The target is a putative transcriptional regulator from Cyanophyceae, and the stretch we work with may be one domain of it: MKKMYCRLAVLMAEKDPQLSQRQLAEDTKLGVTTINRLFRNDFSRVDTHTIETLCLYFRCEIGDLFVLRKVE

The binder is a minibinder of 78 residues, and it starts from this sequence: GVDEAEEEAKELLASIFPEEAREFKEFMERNASKLSRSKREQFFREMILLIESAERNGISGKQAMKLIKNLFNIILNQ

In silico complex, binder last:
Amino acid sequence: MKKMYCRLAVLMAEKDPQLSQRQLAEDTKLGVTTINRLFRNDFSRVDTHTIETLCLYFRCEIGDLFVLRKVE
Amino acid sequence: GVDEAEEEAKELLASIFPEEAREFKEFMERNASKLSRSKREQFFREMILLIESAERNGISGKQAMKLIKNLFNIILNQ
Repeated sequence: MKKMYCRLAVLMAEKDPQLSQRQLAEDTKLGVTTINRLFRNDFSRVDTHTIETLCLYFRCEIGDLFVLRKVE
Repeated sequence: GVDEAEEEAKELLASIFPEEAREFKEFMERNASKLSRSKREQFFREMILLIESAERNGISGKQAMKLIKNLFNIILNQ
């Protein structure tokens, strides 16, 4: 079974190894809790605003932010 | 679990960026204990995604190793 997986940690590493979740929330005006749930891959819903904002911030496409991965 | 993710990540690194496999082993010998079990599992699963992207984008093995270390630090510091 495949599950949606957010590549947030990879995108942060590619952009700035010193970037914290708090700084990311501040830079994007997204809630720290929203960022944390994406970082931990502990989410069931994601607002389109959140997706758009993160893709613009990281200069990536939606498919760079989310992928389907097999769950074991 | 973490052992399966680690083995998969190491196999992928050796397959795509064989010259960096020794440096990664030494890095993990020095650093793996800094991460909890759950953070180590996250690190290895994310490392797989990073290596796949690096291959797709034509990133050199040296740059990929730098990004892997960056990923480790991102996860460590959260």

Let's look at the site first. The target offers a mostly nonpolar helical surface built from A9, V10, M12 and A13, with E14 at its edge. The loop residues D16, P17, L19 and S20 lie alongside, and Q21, F39 and R40 extend the site. On another side are Y5, C6 and R7, next to the strand residues V67 and R69. So there is a greasy middle, with charge and exposed backbone around it.

The starting binder meets this surface mainly with its third and fourth helices. On helix 3, L49 packs against the target's Y5 and R69, L50 against V10, and E52 forms a salt bridge with R69. On helix 4, I74 sits among A9, M12, A13, P17 and F39, while N70 hydrogen-bonds to the backbone of A13. Q78, the last residue, reaches L19, Q21 and F39.

Every structure and every outcome here is computed from models and interface scoring; nothing has been measured at the bench. Each candidate is compared with the working design, the best so far, and replaces it only if it is predicted to do better.

The first candidate is I48D/L49E, on helix 3. I48 only grazes the target's R69, while L49 packs on Y5 and R69. The modelled interface deteriorates badly, and the starting sequence remains the working design. E49 still packs on Y5 and R69 and adds salt bridges to R7 and R69, but binder E52 loses its own bridge to R69. Perhaps the new charge pairs don't repay the loss of two greasy side chains; the pair can't tell us which loss matters more.

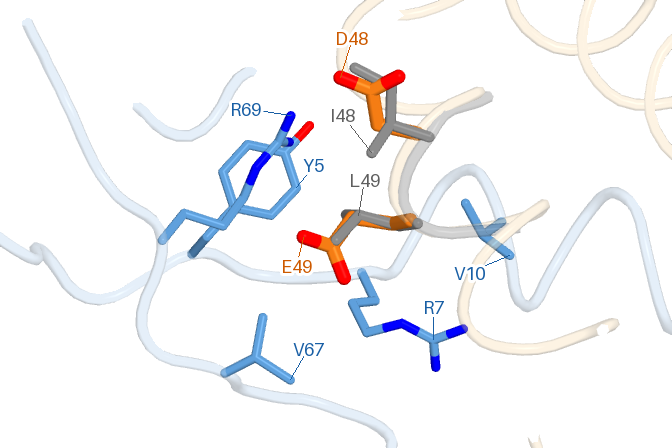
I48D and L49E near target residues Y5, R7, V10, V67 and R69, with old side chains in gray, new ones in orange and the target in blue. Only one of the repeated predictions is pictured each time, with dashes for its possible hydrogen bonds; the text follows the consensus of the predictions, so the two can differ.

Next comes Q78N, at the binder's C-terminal end. Q78 hydrogen-bonds to the backbone of the target's L19 and Q21 and to the side chain of Q21, and packs on Q21 and F39. This candidate scores above the working design and takes its place. N78 keeps the side-chain bonds to both backbones, adds packing on S20, and its own backbone now hydrogen-bonds to Q21. Elsewhere, the E52 bridge to R69 is absent from this model. A plausible reading is that the shorter amide keeps the useful polarity while letting the chain end settle closer.

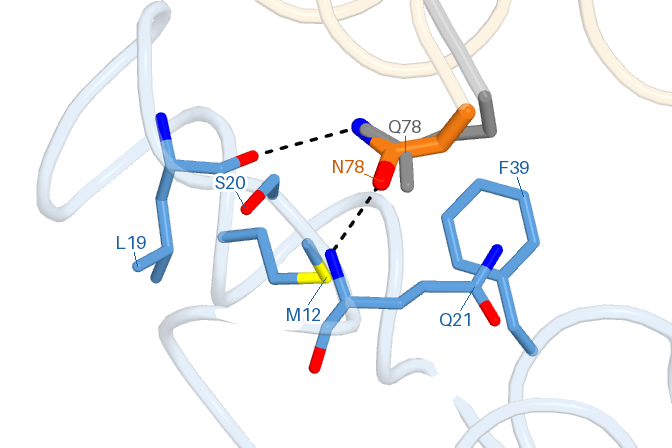
Q78N near target residues M12, L19, S20, Q21 and F39.

Now S53A/N70Q. S53, on helix 3, makes only slight contact with the target's R7 and E14. N70, on helix 4, hydrogen-bonds to the backbone of A13 and packs on A13 and P17. Predicted affinity falls sharply, so the working design is unchanged. Yet Q70 keeps every one of those contacts, and A53 still brushes R7. The one listed loss is binder L71's packing on A13, which seems too little to explain so large a drop. We leave the cause open.

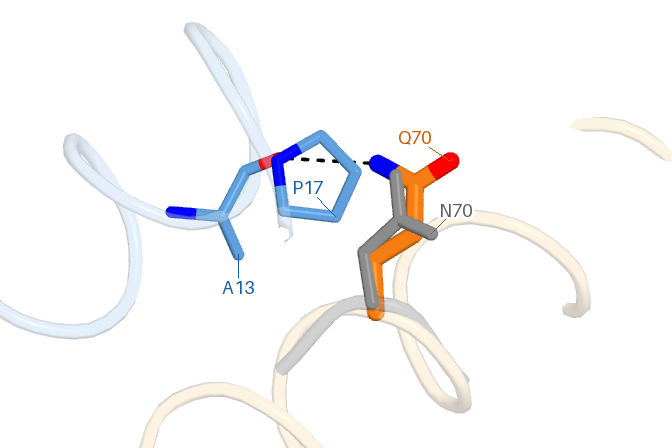
N70Q near target residues A13 and P17.

The following candidate is F17Y/E46N. F17 lies in a binder loop with no steady contact to the target. E46, on helix 3, hydrogen-bonds to Y5 and packs on Y5, A9 and V10. The modelled interaction gets stronger, and both mutations are carried forward. Locally this looks odd, because N46 touches C6, A9 and V10 only lightly and Y17 still doesn't reach the target. The gains are elsewhere: binder E8 and E52 both form salt bridges with R69, and Q42 packs on F39. Two acids pairing with one arginine may be what helps, but the credit can't be divided between the two mutations.

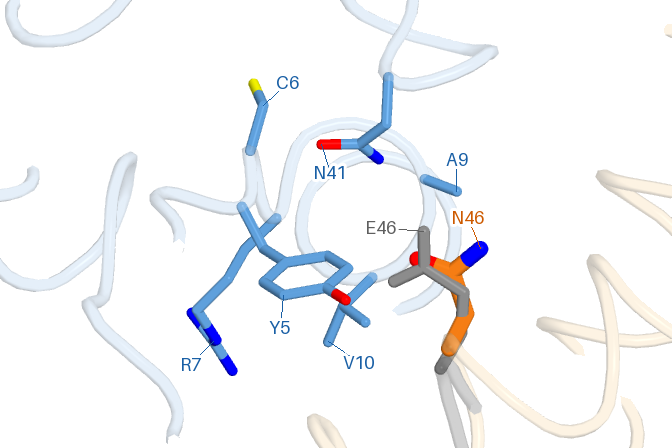
E46N near target residues Y5, C6, R7, A9, V10 and N41.

With that as the working design, take L49K/N70F. L49 now packs on R69 alone, and N70 still bonds to the backbone of A13 while packing on A13 and P17. The candidate is predicted to bind more weakly and is set aside. K49 packs on Y5, V67 and R69, but the E8 and E52 salt bridges to R69 both disappear. F70 keeps its packing and loses the hydrogen bond. A positive lysine beside a positive arginine is a likely part of the trouble, though the phenylalanine may contribute too.

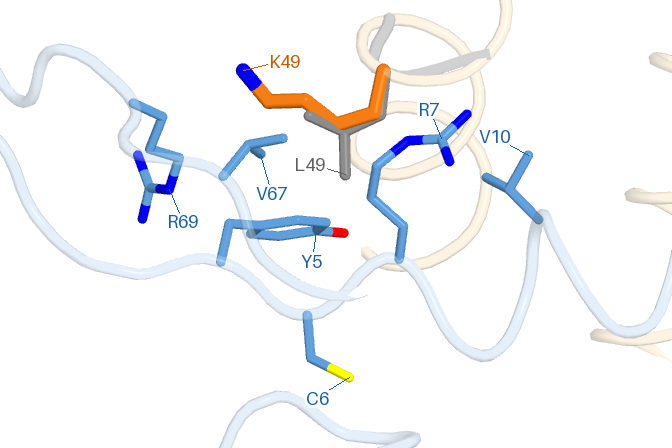
L49K near target residues Y5, C6, R7, V10, V67 and R69.

E52A is a single mutation, so it is easier to read. E52 has one listed contact, the salt bridge with the target's R69. Without it, the candidate scores below the working design, which stays. A52 has no steady contact with the target, and nothing else in the contacts changes. The simplest inference is that R69 loses a partner of opposite charge.

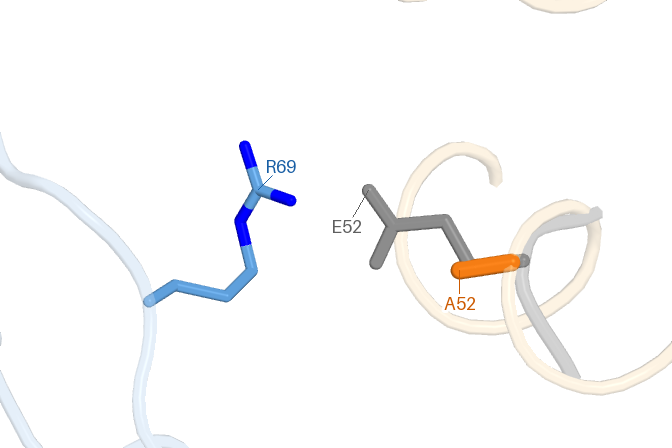
E52A near target residue R69.

R45L is also on helix 3, where R45 lightly touches the target's Y5. This one comes out level with the working design, which we keep. L45 makes no steady contact, and binder Q42 loses both its hydrogen bond to the backbone of F39 and its packing there. Since R45 contributes so little contact, its removal is probably cheap; the model also suggests that Q42's contacts aren't worth much.

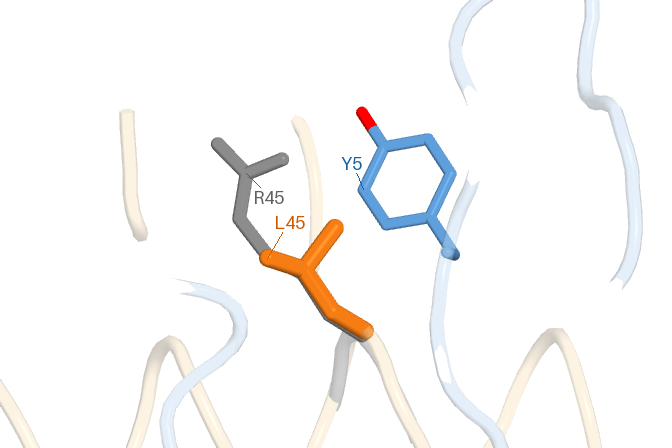
R45L near target residue Y5.

The next pair is N70L/N78F. N70 holds the backbone of A13 and packs on A13 and P17; N78 holds the backbones of L19 and Q21 and packs on S20, Q21 and F39. Here the modelled interface deteriorates severely, and the working design stands. L70 packs only on P17. F78 packs on Q21, F39 and R40, but all the hydrogen bonds at both positions are gone. Replacing two polar side chains with greasy ones leaves exposed target backbone without partners, which may well be the cost, shared in some unknown proportion.

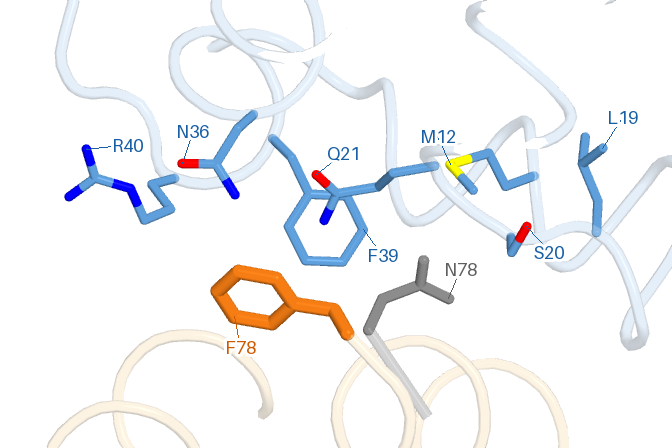
N78F near target residues M12, L19, S20, Q21, N36, F39 and R40.

I74V trims a side chain in the middle of helix 4's contact surface, where I74 packs on A9, M12, A13, P17 and F39. Predicted affinity is essentially unchanged, and isoleucine is kept. V74 touches the same five target residues, and L49 also packs on Y5. Valine is slightly smaller but just as nonpolar, so this part of the site seems to accept either.

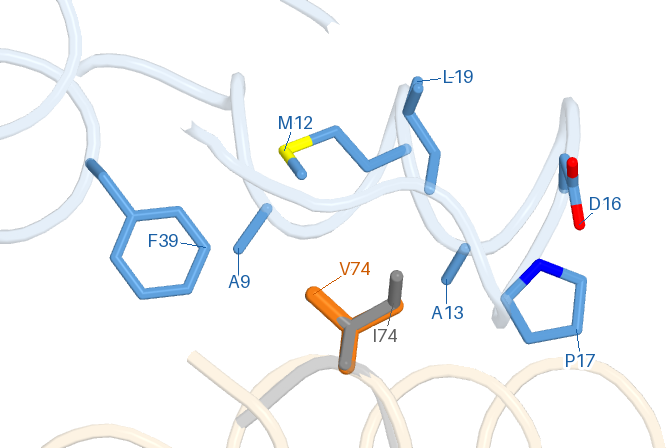
I74V near target residues A9, M12, A13, D16, P17, L19 and F39.

E8K/E52F changes both acids that pair with the target's R69, one on helix 1 and one on helix 3. The modelled interaction gets weaker, and the working design keeps both glutamates. K8 now lies lightly against the target's E72, while F52 packs on R69. Packing on the arginine apparently doesn't replace opposite charge, although with both positions altered we can't say how much each one costs.

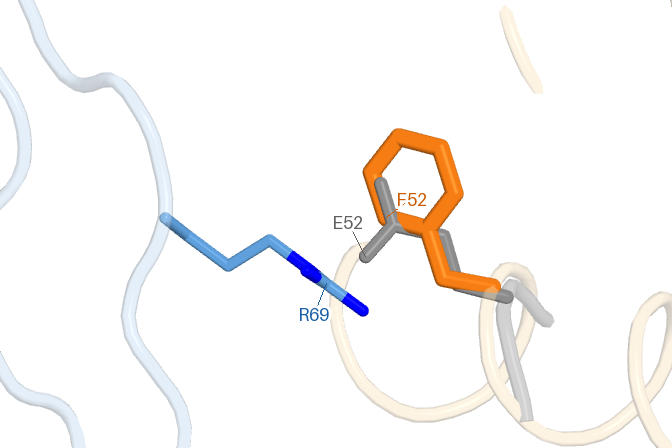
E52F near target residue R69.

E52M/I74V returns to two familiar positions: the salt bridge to R69, and the nonpolar contacts with A9, M12, A13, P17 and F39. The outcome is again a plain loss against the working design. M52 only skims R69, whereas V74 keeps all of its packing. Binder N73 even gains a hydrogen bond to the backbone of P17. As I74V alone made no difference, the missing charge at position 52 is the likelier cause, unless the two mutations interact.

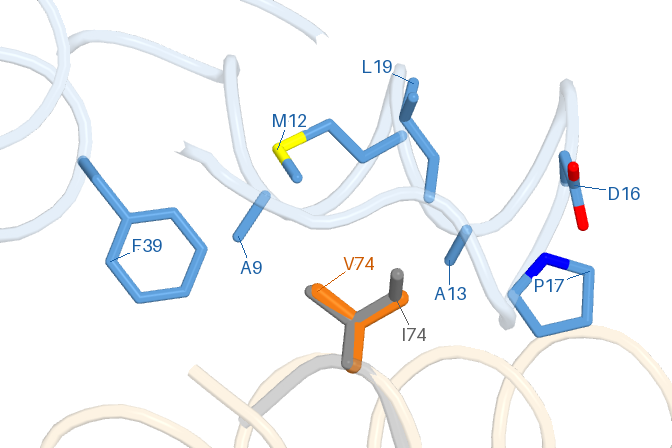
I74V, as part of the pair with E52M, near target residues A9, M12, A13, D16, P17, L19 and F39.

Now I48N/L71M. I48 grazes R69 from helix 3, and L71 packs on A9 and A13 from helix 4. The candidate is expected to bind far more weakly, and it goes no further. N48 still grazes R69. M71 packs on V10 and A13 but leaves A9, while N70 loses its bond to the backbone of A13 and I75 its packing on F39. A polar side chain in place of nonpolar I48 may disturb the binder itself, since the direct contact there hardly changes; that is only a guess, and L71M could share the blame.

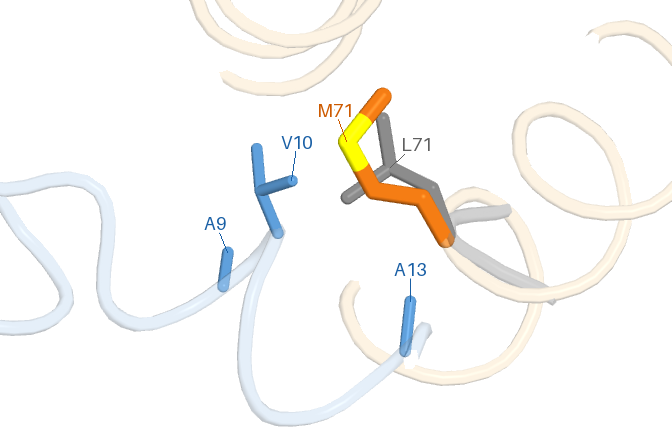
L71M near target residues A9, V10 and A13.

Q42L/N70R follows. Q42 hydrogen-bonds to the backbone of F39 and packs on F39, while N70 has its usual contacts with A13 and P17. The candidate matches the working design, which therefore stays. L42 packs on F39 and R40 without the hydrogen bond. R70 packs on A13 and P17 and bonds to the backbones of A13 and E14. Arginine is long, but it is polar enough to keep the backbone contact, which may be why it is tolerated.

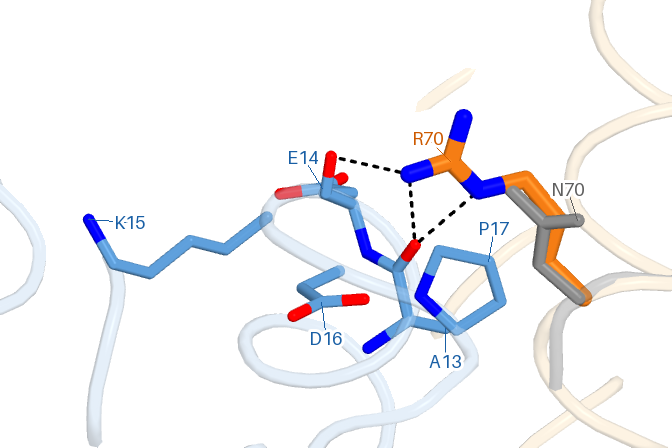
N70R near target residues A13, E14, K15, D16 and P17.

N73H is nearby on helix 4, where N73 just touches the target's P17. There is no real difference in predicted binding, and asparagine remains. H73 touches P17 just as lightly. With so little contact before or after, a neutral result is unsurprising.

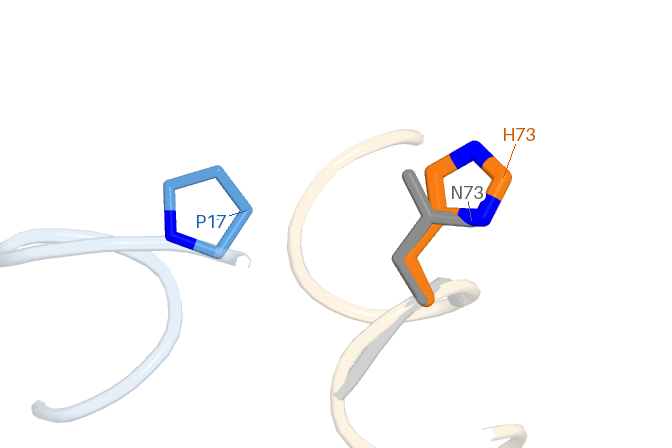
N73H near target residue P17.

I74K goes back to the residue packed among A9, M12, A13, P17 and F39. The computed outcome is a large loss, and isoleucine stays. The model no longer places the binder reliably on the target, so there are no new contacts to interpret. A charged lysine is poorly suited to such nonpolar surroundings, and that is the probable reason.

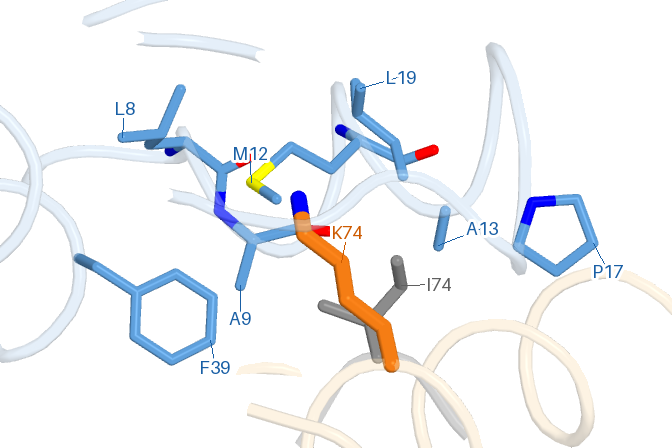
I74K laid onto the earlier design's pose, near target residues L8, A9, M12, A13, P17, L19 and F39.

E8Y/L50A removes the helix 1 salt bridge to R69 and shortens a leucine that packs on V10. The candidate scores level with the working design, so nothing is replaced. Y8 brushes R69, and A50 still packs on V10. N70 loses its hydrogen bond to A13, while L67 gains packing there. One reading is that E52, still paired with R69, covers for the missing E8.

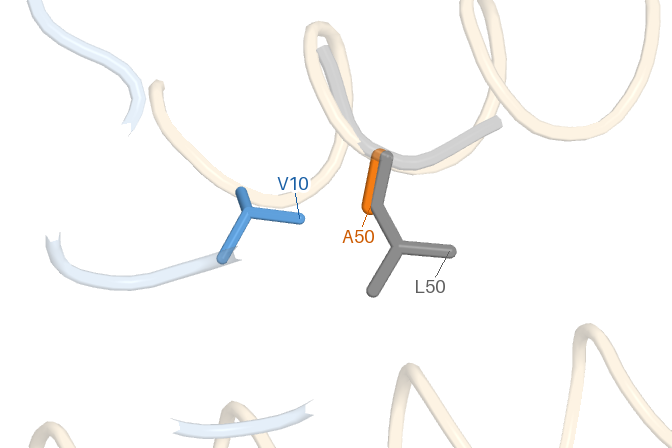
L50A near target residue V10.

Q42E/L49A changes the helix 3 residue at F39 and the one packing on R69. Again the prediction is neutral, and the working design holds. E42 gives up F39 for a salt bridge with the target's R40. A49 packs on Y5, N46 hydrogen-bonds to Y5 and packs on it, and I48 packs on R69. The new opposite-charge pair may offset what the smaller alanine gives up.

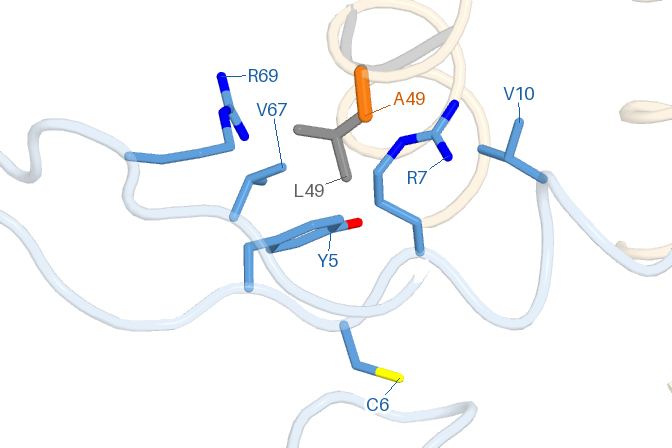
L49A near target residues Y5, C6, R7, V10, V67 and R69.

Q42R tests the same helix 3 position alone, starting from the hydrogen bond and packing at F39. Predicted affinity doesn't move, and glutamine is retained. R42 packs on F39 and R40 without the hydrogen bond. Its like charge near R40 might have been expected to hurt, but no penalty appears; the packing may compensate.

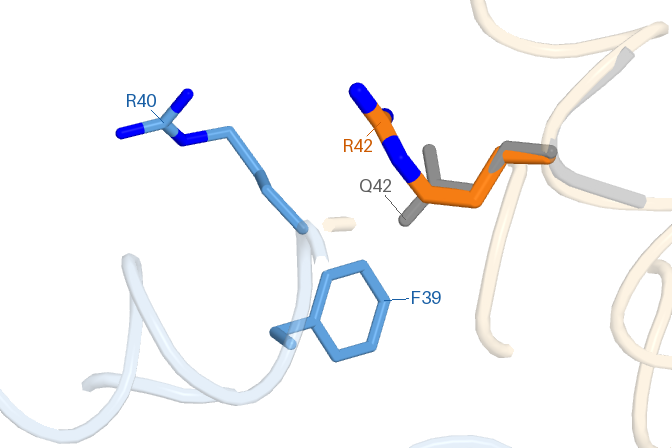
Q42R near target residues F39 and R40.

Last comes N70S, where N70 bonds to the backbone of A13 and packs on A13 and P17. It, too, is indistinguishable from the working design, which stays as it is. S70 keeps the hydrogen bond and the packing on A13 but no longer packs on P17. A small polar side chain seems to be enough here.

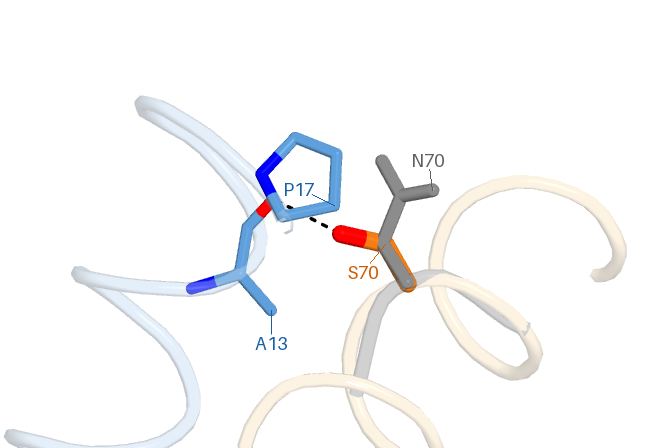
N70S near target residues A13 and P17.

The best design is therefore the one carrying Q78N, F17Y and E46N, and it is predicted to bind far more tightly than the starting design: GVDEAEEEAKELLASIYPEEAREFKEFMERNASKLSRSKREQFFRNMILLIESAERNGISGKQAMKLIKNLFNIILNN

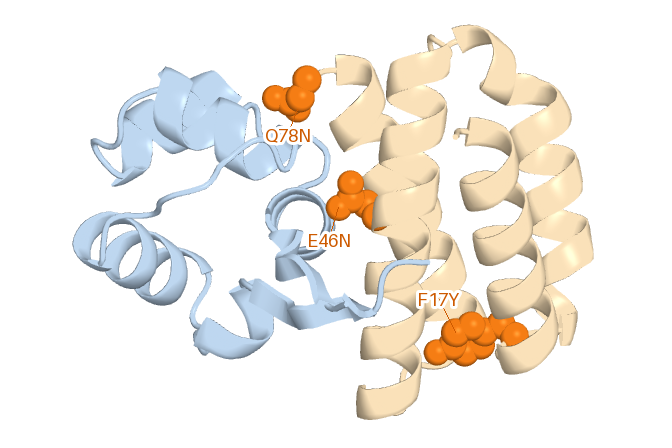
The whole final complex, with the target in pale blue, the binder in pale orange and the side chains changed from the start as orange spheres.

So what does this target want from a binder? The predictions favor a nonpolar residue at position 74, set among the target's A9, M12, A13, P17 and F39. Isoleucine and valine both serve; lysine is the change to avoid.

At position 52 they favor glutamate, facing the target's R69. Alanine alone weakens the prediction, and phenylalanine and methionine appear only in losing pairs. E8 can add a second acid there, but it looks less essential, since E8Y/L50A costs nothing.

At the C-terminal end, asparagine at 78 is preferred to glutamine, with its hydrogen bonds to the backbones of L19 and Q21. Phenylalanine there is discouraged, though it was tried only together with N70L. At position 70, serine works alone and arginine works alongside Q42L, so a polar residue that can reach the backbone of A13 is a sensible choice. It is no guarantee: N70Q keeps that bond in a pair that fails badly, and E8Y/L50A loses it at no cost.

On helix 3, keeping I48 nonpolar is prudent, because both pairs with a polar residue there do much worse. Charge at 49 also appears only in losing pairs, while alanine is tolerated beside Q42E. Position 42 is permissive, accepting leucine, glutamate or arginine, and R45 and N73 can each change without predicted harm. Asparagine at 46 belongs to the best design, but its benefit can't be separated from that of F17Y. The safest summary is to keep the middle greasy, give R69 an acid, and meet the exposed backbone with polar side chains.